Researcher: The target is a thioesterase domain-containing protein, possibly just one domain of it: MYIAERTIEVRYAETDQMGVVYHANYIVWLELGRTKLIETIGFRYADMEKVGFVSPVVDLSISYKRPITYGQVALIKTWVEEYNGVRVVYGYDIYNDVGELSVKAYSTHICAKKEGFKPVKMAKYFPEWDEAYKKISKNNK

The starting design is a 64-residue minibinder: SSHNRFNAPITPLMRAVAKDVLGTTDPKEVDEAEDKLLDALEEIAATDLTEDEMWDHFKAKLRQ

Predicted starting complex, target first:
Amino acid sequence: MYIAERTIEVRYAETDQMGVVYHANYIVWLELGRTKLIETIGFRYADMEKVGFVSPVVDLSISYKRPITYGQVALIKTWVEEYNGVRVVYGYDIYNDVGELSVKAYSTHICAKKEGFKPVKMAKYFPEWDEAYKKISKNNK
Amino acid sequence: SSHNRFNAPITPLMRAVAKDVLGTTDPKEVDEAEDKLLDALEEIAATDLTEDEMWDHFKAKLRQ
């Protein structure tokens, strides 16, 4: 299973009055992990958008297990949980600075034409990206 | 189902699709439409449908 890793230094602006990361900011961290994963397999989300496509989120599941506080360095692990050529499911684990699981998440995304958000099969427009997701997907093995 | 379903946000895409296809903004109906869309994405993955046919399939699935 292919896993991308990224460290995140907790910023004061991401925390509430008690120094705990406000839960909505974990969604931003998921994007950072997703961007790292896509980059490590040789692609950029911005390039998809330049040619008239977007990859909107259509489902998100987040489980908050332990808080993370200001002054910590978090580690996000991101992978492709499932891929079927039309939609991709990303998995995410976020660890605190002592290696404990703090957040577990899954997000489902499609590839769609920017105008009208009509879904497309990724192989038609992004054949190399399609092959990469098939190769690294957890369920492909 | 999701172990965080009570806290899961309804995505802006799903809100727009439910409004345009079903004529609803009711959060419960939008959430149910999301499940149907996810099912439709599984159904079309192995097909030779054109993009317009895929869109018609999604709309038909949502209207069930």
């Amino acid at each position: 299973m292919y896993i991308a890793e990224r460290t995140i230094e907790v910023r004061y602006a991401e925390t509430d009055q008690m120094g705990v990361v406000y839960h909505a900011n974990y969604i931003v961290w998921l994007e950072l992990g997703r961007t790292k994963l896509i980059e490590t397999i040789g692609f950029r989300y911005a390039d998809m958008e330049k040619v008239g496509f977007v990859s909107p989120v259509v489902d998100l599941s987040i489980s908050y297990k332990r808080p993370i506080t200001y002054g910590q360095v978090a580690l996000i692990k991101t992978w492709v949980e499932e891929y079927n050529g039309v939609r991709v499911v990303y998995g995410y684990d976020i660890y605190n600075d002592v290696g404990e699981l703090s957040v577990k998440a899954y997000s489902t995304h499609i590839c769609a034409k920017k105008e009208g958000f009509k879904p497309v099969k990724m192989a038609k427009y992004f054949p190399e990206w399609d092959e990469a997701y098939k190769k690294i997907s957890k369920n492909n093995k | 189902s999701s172990h965080n379903r009570f806290n899961a946000p309804i995505t802006p895409l799903m809100r727009a699709v439910a409004k345009d296809v079903l004529g609803t903004t009711d959060p419960k109906e939008v959430d149910e439409a999301e499940d149907k869309l996810l099912d439709a994405l599984e159904e079309i993955a192995a097909t030779d449908l054109t993009e317009d046919e895929m869109w018609d399939h999604f709309k038909a699935k949502l209207r069930q």

How does it sit?

Modeller: All structures and binding effects here are computed, not measured. The binder's T11 and L13 rest against target P56, V57 and F117. Its second helix runs past target D59, R87, I110, N84 and V86, while its third covers the target's K118 to K121 loop.

Researcher: What does D48Q do? That binder loop aspartate only grazes target K121.

Modeller: It is predicted to destabilize the complex, and the binder cannot be placed reliably. Losing a negative charge near the lysine may matter, though so faint a contact explains little.

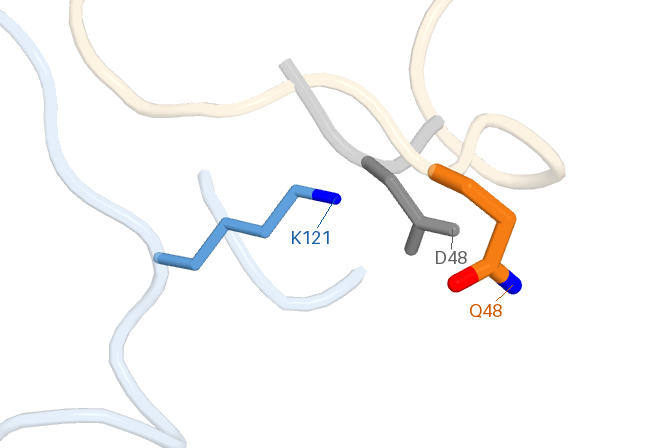
D48Q beside target K121, with the old side chain gray, the new one orange and target residues blue. In every panel, a dashed line is a polar contact in that particular model; the description keeps to bonds found in a majority of the models.

Researcher: And L37I with M54R? Binder L37 brushes target V58, and M54 lies against target V120 and K121.

Modeller: The pair is predicted to diminish binding, leaving the arrangement uncertain. Arginine may be repelled by the target's nearby lysines, but either mutation could be responsible.

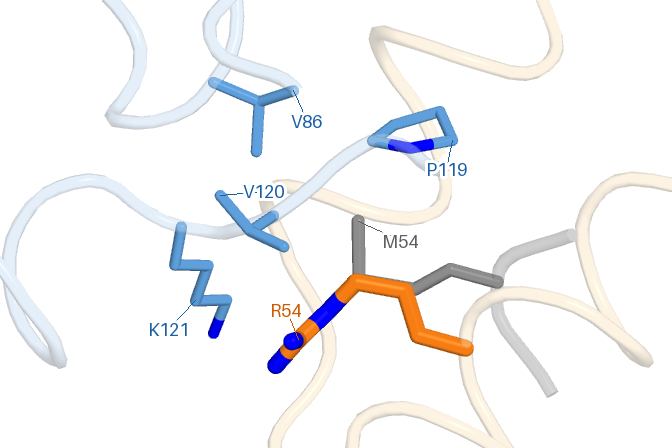
M54R with target V86, P119, V120 and K121.

Researcher: What about L13E with L38E? The first leucine contacts target P56 and F117, the second target D59.

Modeller: This variant is predicted to destabilize the complex. No dependable structure emerges, but it would plausibly put one charge on a nonpolar patch and another beside a like charge.

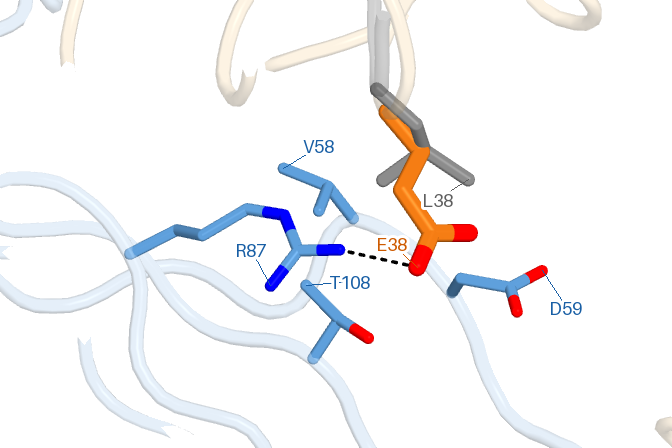
L38E among target V58, D59, R87 and T108.

Researcher: Binder N4, in a loop, makes no lasting contact. How does N4S fare?

Modeller: Predicted binding is about the same. Serine also stays free of the target, which probably explains it.

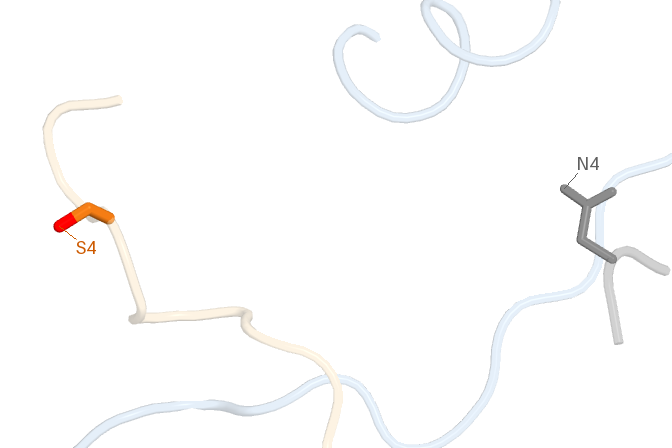
N4S, with the old binder overlaid on the new pose and no target residue close enough to draw.

Researcher: Suppose L37I comes with A45L. In helix 2, L37 skims target V58 and A45 sits against target N84 and V86.

Modeller: Together they are predicted to diminish binding, with no trustworthy placement. Leucine may crowd the alanine's site, or branched isoleucine may suit the helix less.

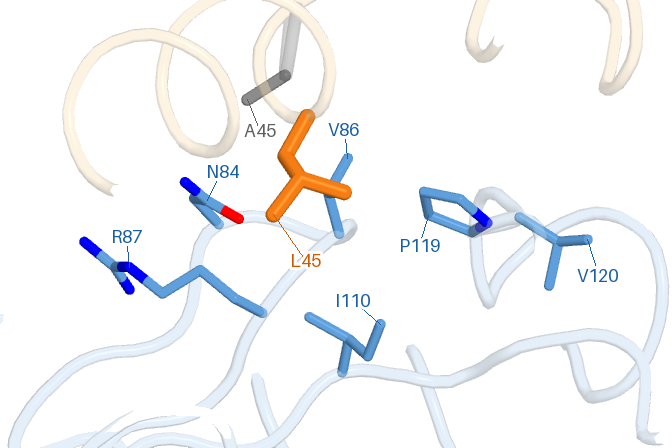
A45L overlaid on the earlier pose, near target N84, V86 and R87.

Researcher: What if M54Q alone replaces the methionine lying on target V120 and K121?

Modeller: Predicted stability hardly moves. Glutamine only grazes K121, but the binder shifts: its A8 forms a backbone hydrogen bond with target L60, its L41 meets target V86, and its E51 leans on target K124. These may offset the lost packing.

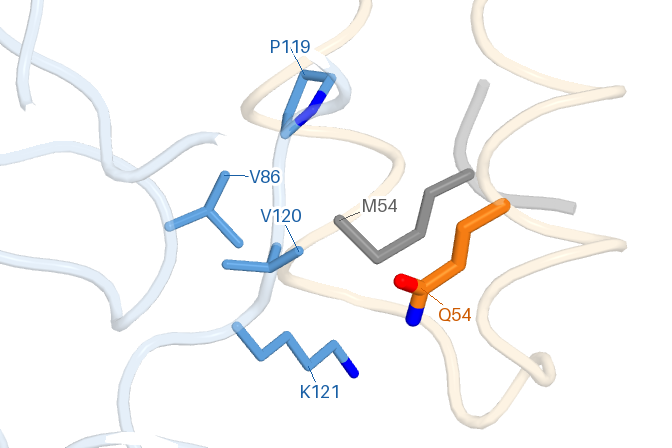
M54Q with target V86, P119, V120 and K121.

Researcher: And M54L with W55D? Beside that methionine, binder W55 covers target K118 and P119.

Modeller: The combination is predicted to destabilize the complex, and its geometry is unresolved. Since position 54 tolerates glutamine, I suspect the loss of tryptophan's broad ring, though that is not isolated.

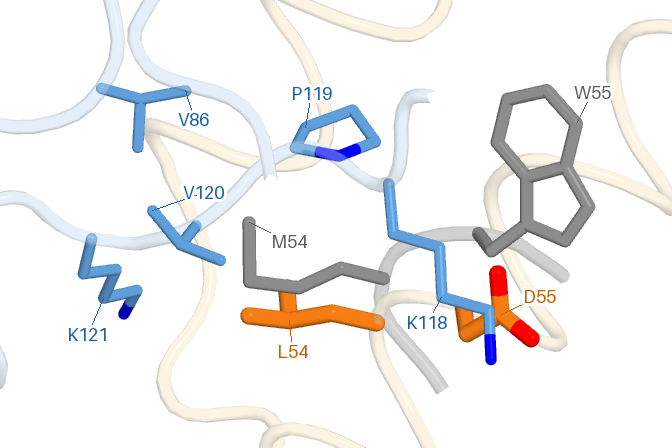
M54L and W55D along target K118 to K121.

Researcher: H3S changes a binder loop residue with no persistent contact. Does it matter?

Modeller: It leaves predicted binding essentially level. Serine finds no partner either. Binder I10 gains contact with target V57 and F117, and binder L41 with target V86, without evident benefit.

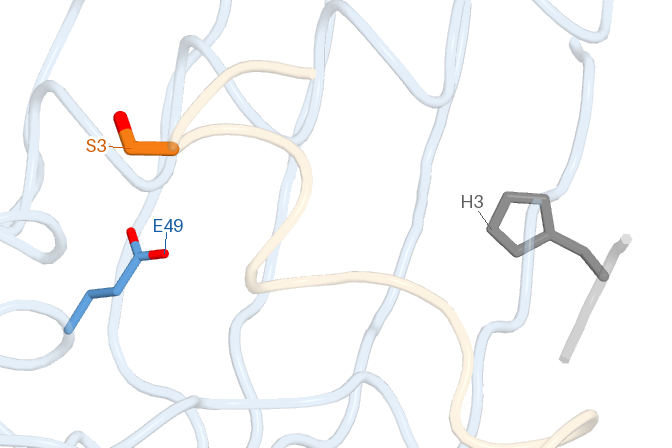
H3S and target E49, with the old binder overlaid on the new pose.

Researcher: What about N4W, a large ring at the unengaged position 4?

Modeller: No real change in stability is predicted. Tryptophan just reaches target V28 and E31, probably burying too little surface to count.

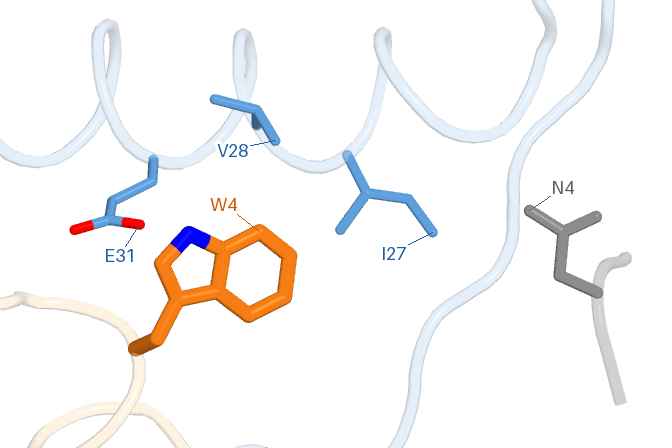
N4W near target I27, V28 and E31, with the old binder overlaid on the new pose.

Researcher: How about L13Y with E42S? Binder L13 touches target P56 and F117, while E42 hydrogen-bonds to target N84 and forms a salt bridge with target R87.

Modeller: Predicted binding holds about steady, so the start remains the working design. Tyrosine adds packing on target V58 and I110 and a hydrogen bond to the F117 backbone. Serine scarcely reaches N84 or R87, and binder L41 loses R87. Gains and losses may cancel.

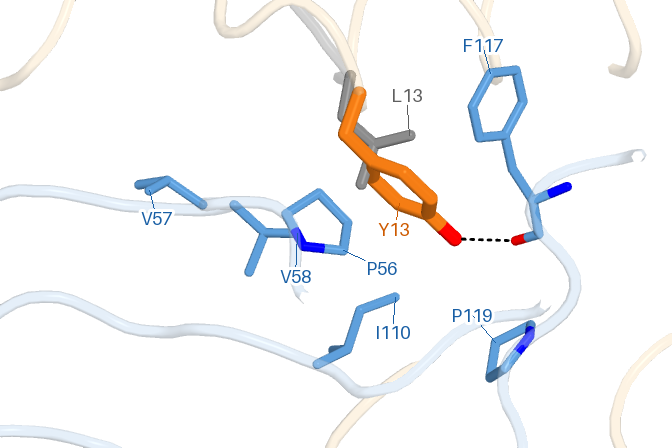
L13Y among target P56, V58, I110 and F117.

Researcher: And E51R? This helix 3 glutamate pairs with target K113 and K124, rests on target V120 and Y125, and hydrogen-bonds to that tyrosine.

Modeller: The reversal is predicted to diminish binding. No clear binding mode remains, probably because repulsion replaces the salt bridges.

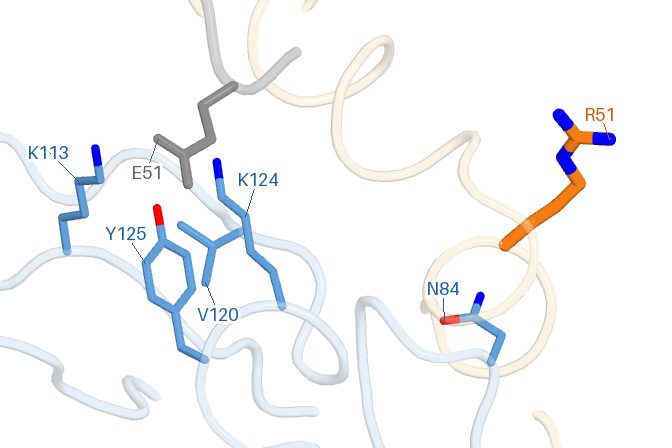
E51R overlaid on the earlier pose, near target K113, K124 and Y125.

Researcher: What does L13Y do alone, at the helix 1 site facing target P56 and F117?

Modeller: It is predicted to boost binding greatly, and this becomes the working design. Tyrosine keeps those contacts, reaches target V58 and I110, and hydrogen-bonds to the F117 backbone. Binder A16 also settles on F117. The ring seems to fill a nonpolar pocket while satisfying its hydroxyl, and the comparison suggests that E42S cancels this benefit.

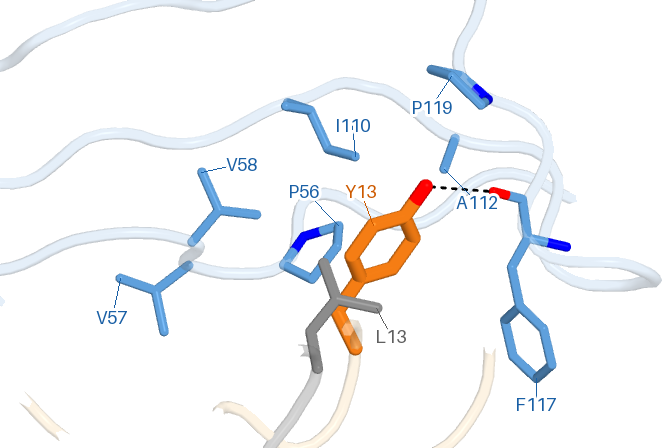
L13Y with target P56, V58, I110, A112 and F117.

Researcher: On that background, what about F6P with F58I? Binder loop residue F6 brushes target I62, and F58 in helix 3 rests on target P119.

Modeller: They are predicted to stabilize the complex substantially, and both carry forward. Proline makes no steady contact, and isoleucine keeps P119. Elsewhere, binder P9 meets target L60, while binder T11 hydrogen-bonds to the backbone of target V58 and M14 packs against that valine, which binder L37 leaves. Proline may help set the loop's shape, but neither mutation can be credited alone.

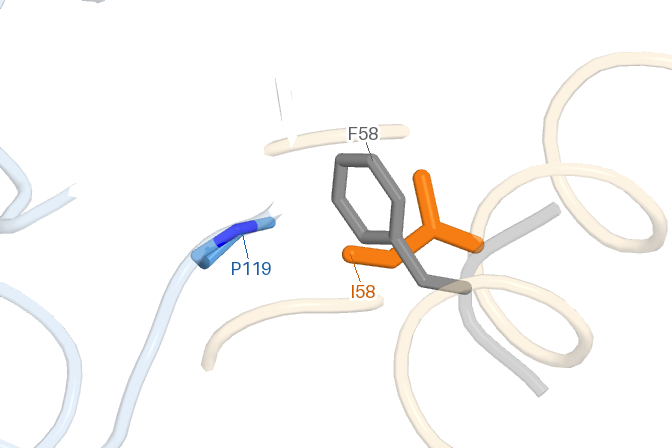
F58I beside target P119.

Researcher: And P9I with E34T? Binder P9 lies on target L60, while E34 presses on target V58 and the like-charged D59.

Modeller: This pair is predicted to boost binding and joins the working design. Isoleucine contacts target L60 and I62 and forms a backbone hydrogen bond with L60. Threonine still touches D59. Gaining the backbone NH that proline lacks could help, as could removing the repulsion.

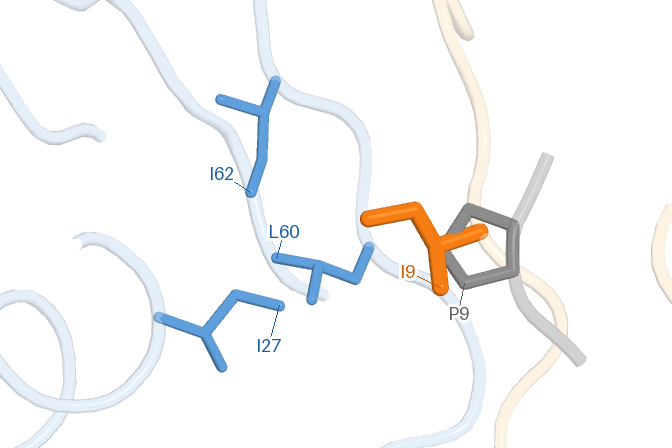
P9I with target I27, L60 and I62.

Researcher: What about V17I with A45L? Binder V17 contacts target F117, and A45 contacts target N84 and V86.

Modeller: The variant is predicted to destabilize the complex and is set aside. Isoleucine loses F117, as do binder A16 and D20. Leucine keeps only N84, and binder E42 loses its hydrogen bond there. Both variants containing A45L fare worse, which suggests crowding, though it never appears alone.

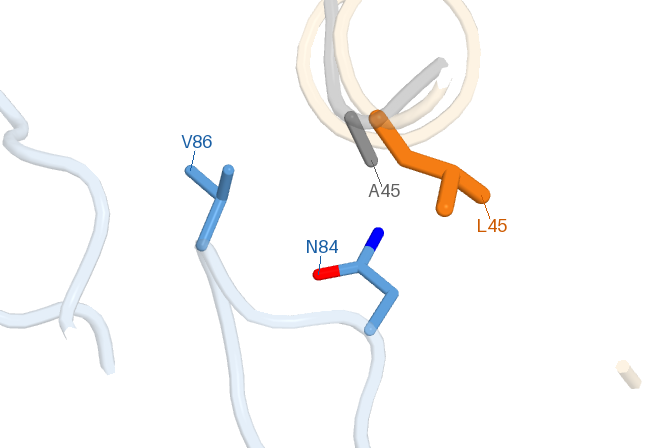
A45L beside target N84 and V86.

Researcher: And I9V with E42D? Binder I9 holds target L60 and I62, while E42 engages target N84 and R87, close to the target's acidic E82.

Modeller: Predicted binding is much the same, so neither is kept. Valine loses I62 but retains the packing and backbone bond with L60. Aspartate preserves the hydrogen bond and salt bridge and no longer sits near E82. The essential interactions apparently survive shorter side chains.

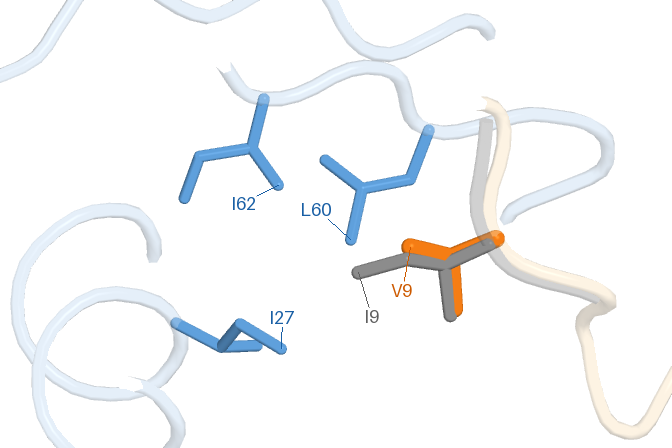
I9V with target I27, L60 and I62.

Researcher: Which design comes out best overall?

Modeller: The one carrying F6P, P9I, L13Y, E34T and F58I, which together are predicted to boost binding far beyond the start, with a confidently modelled interface: SSHNRPNAIITPYMRAVAKDVLGTTDPKEVDEATDKLLDALEEIAATDLTEDEMWDHIKAKLRQ

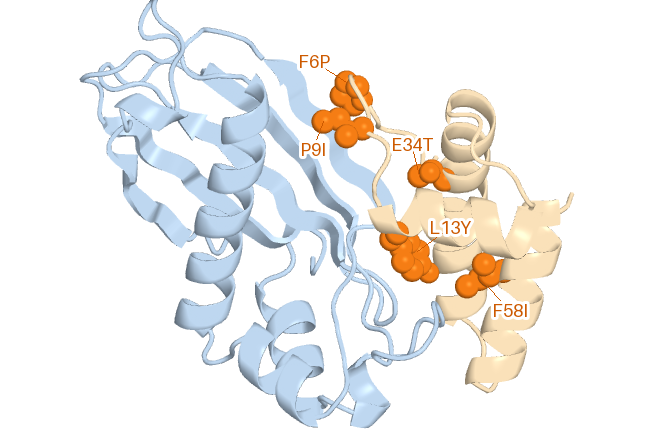
The final complex, with the target pale blue, the binder pale orange and side chains that differ from the start as orange spheres.

Researcher: So what does this target want from a binder?

Modeller: Most clearly, the predictions favor tyrosine at binder position 13, among target P56, V58, I110 and F117. They also favor glutamate at 51 for target K113 and K124, and either acidic residue at 42 for target N84 and R87.

Less directly, paired mutations support isoleucine or valine at 9 against the target's L60 strand, a neutral residue at 34, and proline at 6 with isoleucine at 58. They also suggest keeping alanine at 45 and tryptophan at 55. Binder positions 3 and 4 appear permissive.

The predictions argue against neutralizing binder D48 or facing the target's lysines with positive charge, and more tentatively against bulk at 45 or acids at 13 and 38.